The target is a phosphoesterase with this sequence: MKYLVLSDSHQDRQIVVDVFKQWKDKVDYVIHCGDSELSSDDELWKEIHVVAGNCDYDNGYEDVKIITTPEDKILVTHGHLYGVRMGLQKLAYLAEQSHADIILFGHTHLIGCEVVNHRLYLNPGSILLPRGPIQHRSFAIIESTPTHWKIQYYNRANQPIADLAFEFEK

The starting design is a 74-residue minibinder: MSEKEEIEERVAEEAYAQFMNIKQGRVGFFNESGVTEEEIDKAPEILKKKGKEVDPELLEFLKQLKDYVKWLNQ

The site on the target includes Leu88 in a helix and the strand residues Phe105 (at a strand's edge, in a loop), Gly112 to Glu114, Tyr121 to Asn123 and Phe166. Further loops supply Arg85 to Gly87, Thr108 to Ile111, Arg131 to Ile134 and Leu164.

All structures and outcomes here are computed by comparing predicted interfaces, and none is measured. Each variant alters the binder and is judged against the baseline, the best design so far.

Problem: What does W71I, in the binder's third helix, do?

Solution: Predicted binding is reduced. Trp71 lies against target Arg85, Thr108 and Arg131, and its backbone hydrogen-bonds to Arg85. With isoleucine, no reliable pose emerges. A broad ring probably covers the arginine side chains better than a short, branched group.

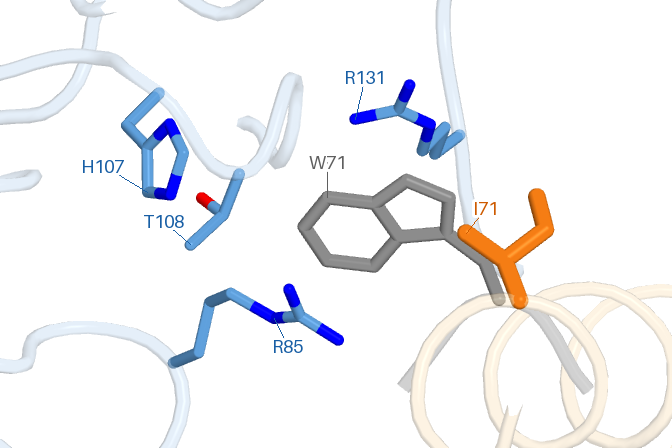
W71I overlaid on the baseline pose near target Arg85, Thr108 and Arg131, with the old side chain gray, the new one orange and target residues blue. Only one of the repeated predictions is pictured each time, with dashes for its possible hydrogen bonds; the text follows the consensus of the predictions, so the two can differ.

Problem: How does G25I+Y68T+L72D fare?

Solution: It comes out behind in the prediction, and its placement is uncertain. In the baseline, loop residue Gly25 grazes target Asp163 and Phe166. On the third helix, Tyr68 packs against target Leu110, Arg131 and Gly132, and Leu72 against Arg85. Lost ring or nonpolar surface could matter, but the three effects cannot be separated.

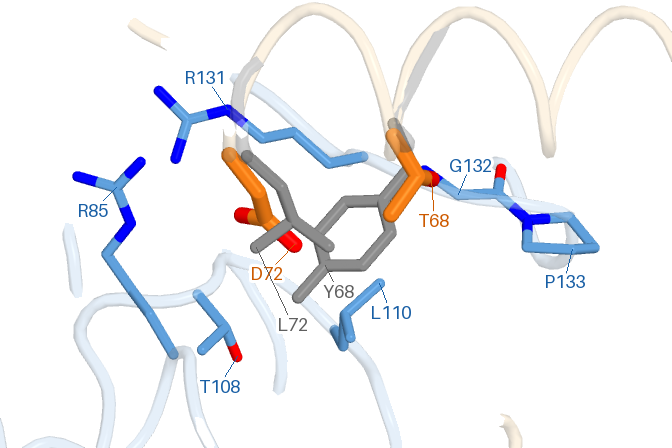
Y68T+L72D overlaid on the baseline pose near target Arg85, Leu110 and Arg131.

Problem: What happens with W71Y?

Solution: Predicted binding drops, and no dependable pose is found. Tyrosine is aromatic too, so a ring alone seems insufficient. The larger indole may be needed to span target Arg85, Thr108 and Arg131.

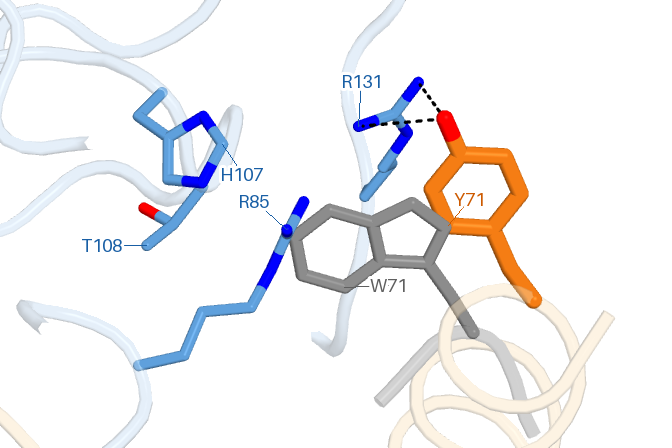
W71Y beside target Arg85, His107, Thr108 and Arg131.

Problem: What about V27S, in the loop after the binder's first helix?

Solution: The variant falls behind in the prediction, with no settled pose. Val27 rests on target Ile134 and Phe166, a nonpolar patch that probably suits methyl groups better than a hydroxyl.

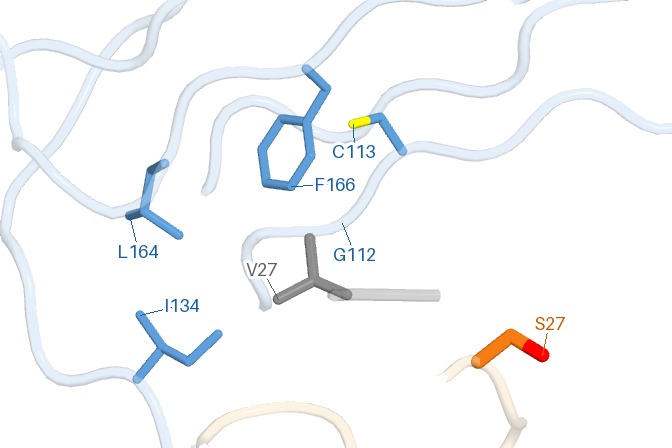
V27S overlaid on the baseline pose near target Cys113, Ile134 and Phe166.

Problem: What follows from Q18Y+E32Q+L72I?

Solution: Predicted binding is improved, and this becomes the baseline. Neither Gln18 in the first helix nor Glu32 in the loop has a steady contact, whereas Tyr18 packs on target Pro133 and Gln32 brushes Arg85. Ile72 only grazes target Arg85, giving up the packing and backbone hydrogen bond of Leu72.

Elsewhere, binder Trp71 gains target His109, Gln64 loses Gln135, and Phe29 loses Asn123 and a backbone hydrogen bond to Glu114. Aromatic rings often stack well on proline, but no single substitution can take the credit.

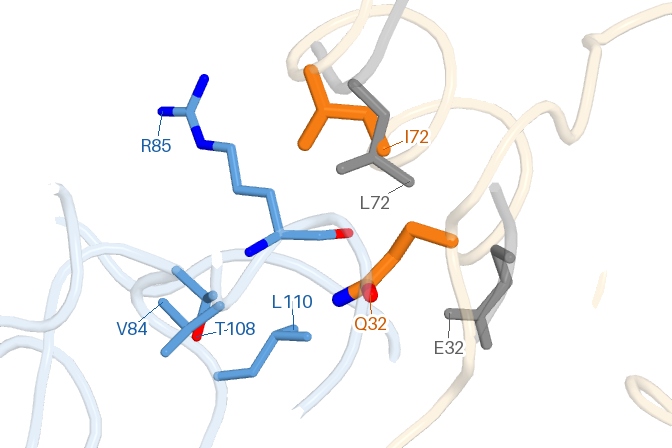
L72I+E32Q near target Val84, Arg85, Thr108 and Leu110.

Problem: How does V27T compare?

Solution: It comes out behind in the prediction and cannot be placed reliably. In this baseline, Val27 packs against target Ile111, Ile134 and Phe166 and forms a backbone-to-backbone hydrogen bond with Cys113. Threonine has nearly the same shape, which suggests that polarity is the trouble, as with serine.

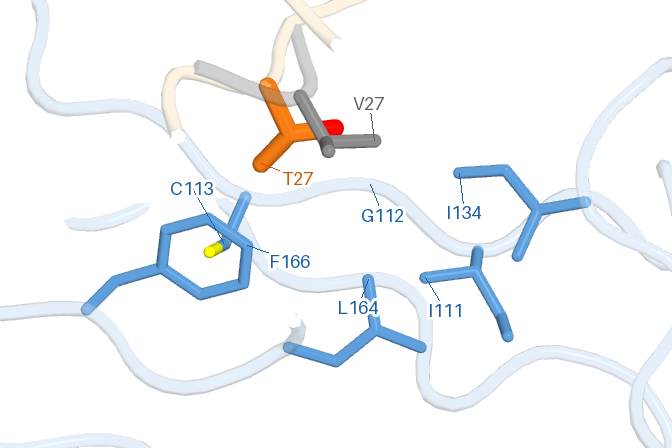
V27T among target Ile111, Cys113, Ile134 and Phe166.

Problem: What is the effect of F29A, in the same loop?

Solution: Predicted binding is greatly reduced, with no trustworthy pose. Phe29 sits among target Leu88, Phe105, Gly112, Cys113, Glu114 and Tyr121. Alanine would leave most of this largely hydrophobic pocket empty, probably removing an anchor.

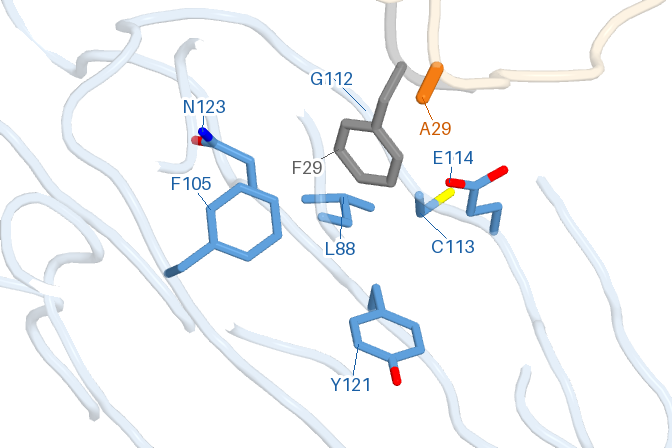
F29A among target Leu88, Phe105 and Tyr121.

Problem: Where does F29M+F61M+L65Y land?

Solution: It lands behind the baseline in the prediction, its pose unresolved. Flexible methionines replace the Phe29 ring in the pocket and the third helix's Phe61 ring on target Pro133. Tyrosine enlarges Leu65, which only skims that proline. Flat rings may fit better at 29 and 61, though the cause is not isolated.

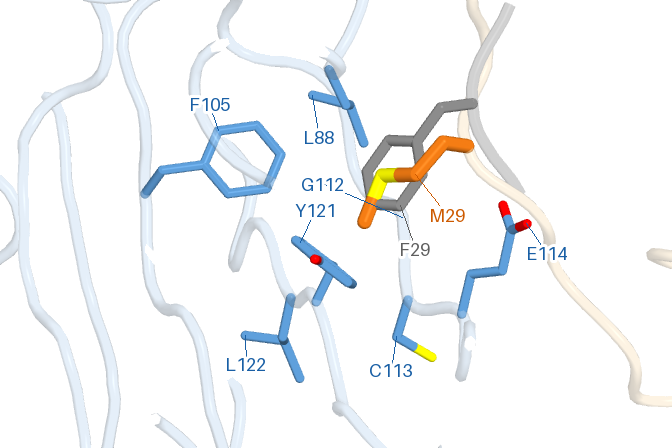
F29M among target Leu88, Phe105, Tyr121 and Leu122.

Problem: What does W71A do?

Solution: Predicted binding is reduced, and the pose is in doubt. A methyl group cannot cover target Arg85, Thr108, His109 and Arg131 as Trp71 does. Like isoleucine and tyrosine, alanine points to a need for the full indole.

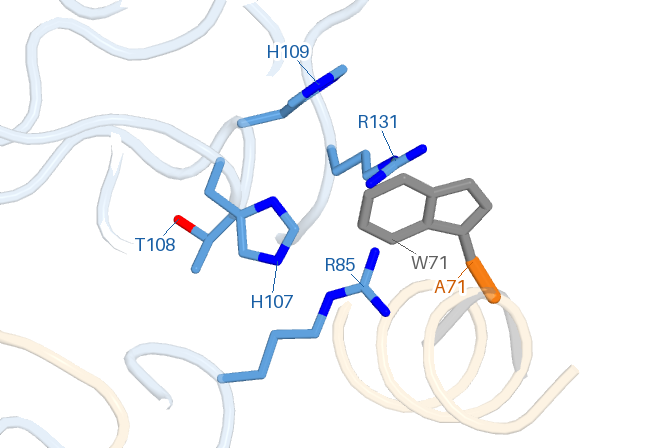
W71A near target Arg85, Thr108, His109 and Arg131.

Problem: How does F61Q+L65N+I72E, all in the third helix, fare?

Solution: It comes out far behind in the prediction, without a credible pose. Phe61 and Leu65, against or near target Pro133, turn polar, and so does Ile72 beside target Arg85. Glutamate might pair with that arginine, but any such benefit fails to offset what is probably a loss of hydrophobic packing.

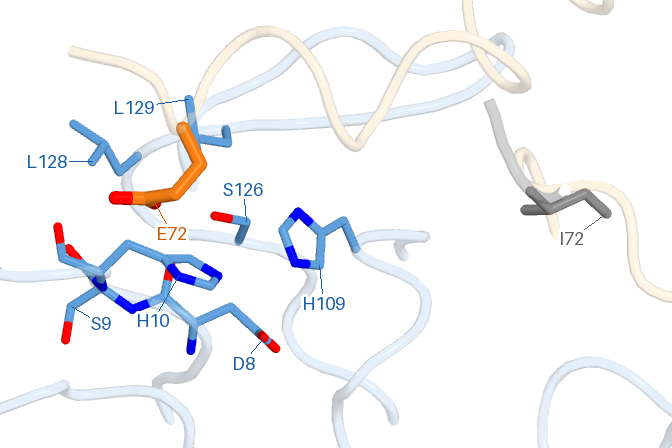
I72E overlaid on the baseline pose, with target His10, His109 and Leu128 among the residues drawn.

Problem: What results from V27T+Q64E+Y68E?

Solution: Predicted binding falls sharply, and no pose is dependable. V27T is unfavorable even alone, so the larger drop suggests an added cost from the glutamates. They put charge where Gln64 meets target Pro133 and where the Tyr68 ring covers target Leu110, Arg131 and Gly132.

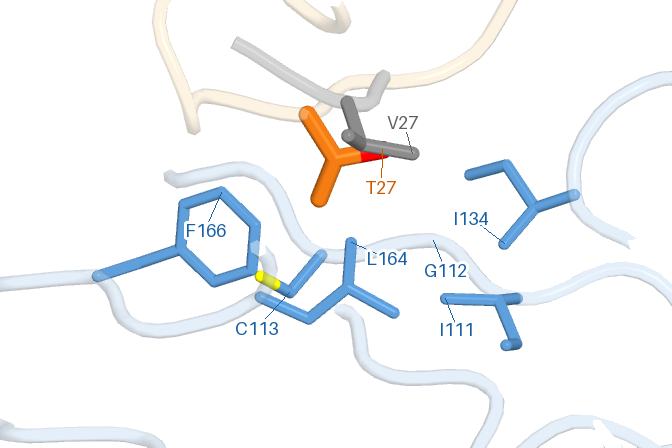
V27T near target Ile111, Ile134, Leu164 and Phe166.

Problem: What happens with G28P, between binder Val27 and Phe29?

Solution: The variant comes out ahead in the prediction and becomes the baseline. Gly28 skims target Ile111 through Glu114, while Pro28 skims only Glu114. Binder Val27 trades target Ile111 and Ile134 for Gly112 and Cys113. Proline adds no contact of its own, so it may act by holding the loop in a suitable shape.

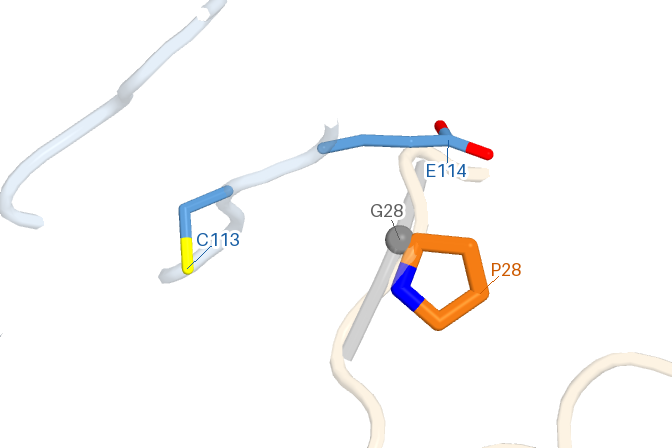
G28P beside target Cys113 and Glu114.

Problem: What about R26E+F29S+F61M?

Solution: Predicted binding is much reduced, and the placement is unreliable. Loop residue Arg26, which grazes target Phe166, reverses charge, and Phe61 loses its ring on target Pro133. Serine cannot fill the Phe29 pocket, here also lined by target Leu122. The alanine result makes this a likely cause, though the other substitutions may contribute.

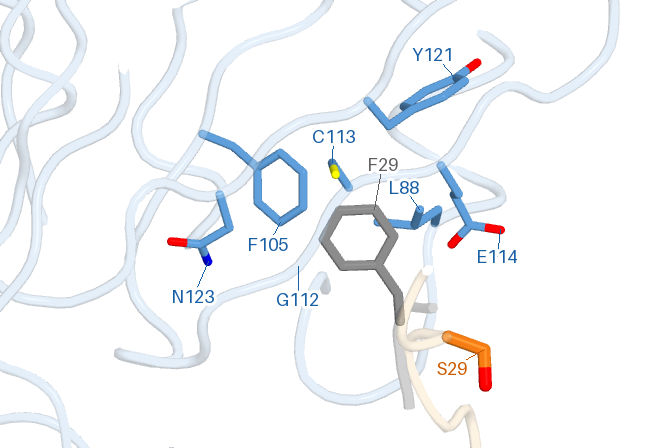
F29S among target Leu88, Phe105, Glu114 and Tyr121.

Problem: How does Q64L, in the third helix, compare?

Solution: Predicted binding is improved, and Leu64 joins the baseline. Both side chains pack on target Pro133, so the partner stays the same. Leucine plausibly matches the nonpolar proline ring better than an amide does, and it also favors helices.

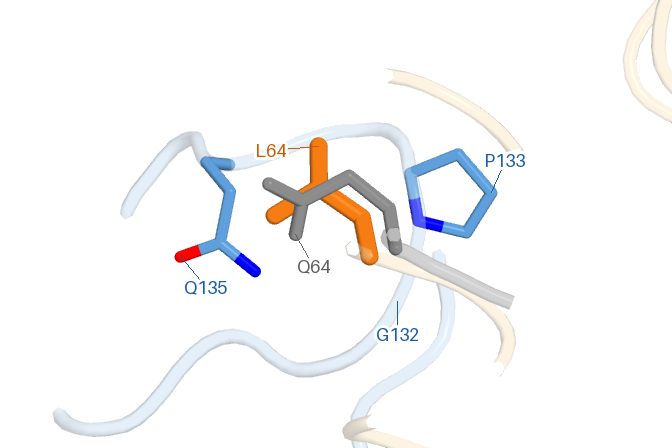
Q64L near target Gly132, Pro133 and Gln135.

Problem: What is the effect of P28A?

Solution: It comes out far behind in the prediction. Ala28 brushes target Cys113 as well as Glu114, binder Val27 regains target Ile134, and Trp71 gains Arg85. Those added contacts do not explain the drop. Since both alanine and glycine trail proline, its backbone restraint may be what counts.

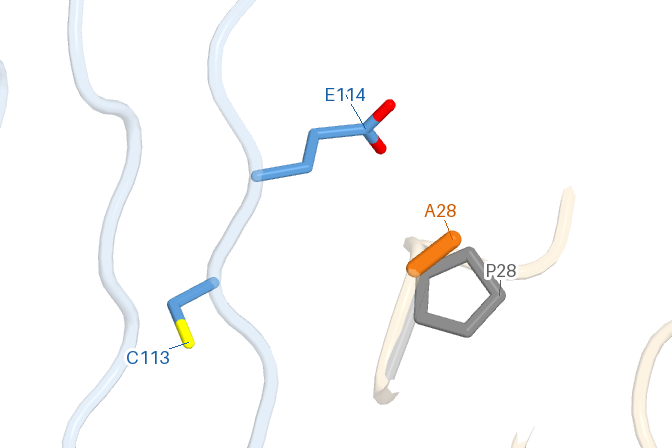
P28A beside target Cys113 and Glu114.

Problem: What does E39S, in the binder's second helix, do?

Solution: The variant moves ahead in the prediction and is kept. Neither Glu39 nor Ser39 steadily touches the target. Elsewhere, binder Asn31 now packs on target Met86 and hydrogen-bonds to its backbone, and Val27 regains Ile111, while Ser33 loses Met86 and Trp71 loses Thr108. The effect seems indirect, and the contacts do not reveal its cause.

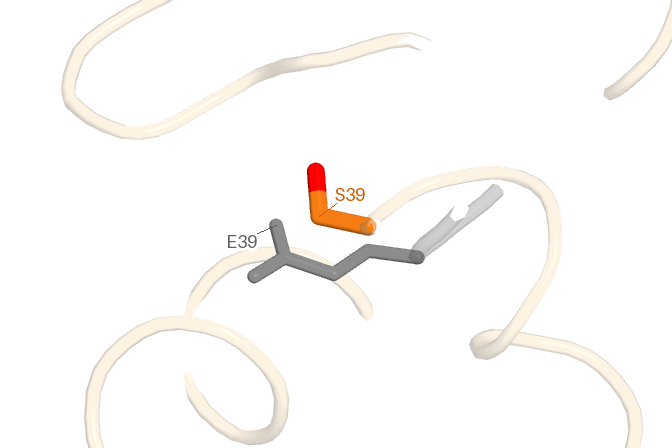
E39S, with no target residue near enough to be drawn.

The best design overall carries Q18Y+G28P+E32Q+E39S+Q64L+L72I. It comes out far ahead of the start in the prediction, with a confidently modelled interface.

Its sequence is: MSEKEEIEERVAEEAYAYFMNIKQGRVPFFNQSGVTEESIDKAPEILKKKGKEVDPELLEFLKLLKDYVKWINQ

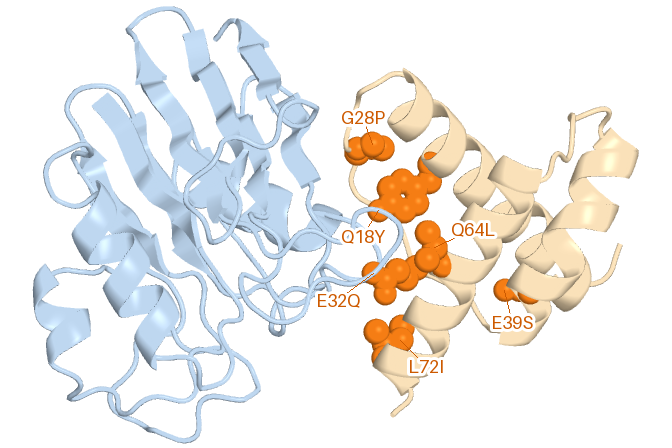
The final complex, with the target pale blue, the binder pale orange and side chains that differ from the start as orange spheres.

What, then, does this target want? The predictions favor a binder loop with phenylalanine at 29, filling the pocket of target Leu88, Phe105 and Tyr121. They favor nonpolar valine at 27, against target Ile111 and Phe166 and backbone-bonded to Cys113, with proline at 28 between the two.

They also favor tryptophan at 71, on target His109 and Arg131, and hydrophobic cover for target Pro133 from binder Tyr18, Ile22, Phe61 and Leu64. Of those four, only Leu64 is tested alone.

In the final model, binder Tyr68 packs on target Leu110, Arg131 and Gly132 and hydrogen-bonds to Arg85 and the Thr108 backbone. Binder Asn31, Gln32 and Ile72 engage target Met86 or Arg85, and Ser39 is preferred to glutamate despite lying off the interface.

The predictions disfavor shrinking Phe29 or Trp71, placing a hydroxyl at 27 and giving up Pro28. Less certainly, because those substitutions come in groups, they disfavor polar or acidic replacements along the third helix's contact face.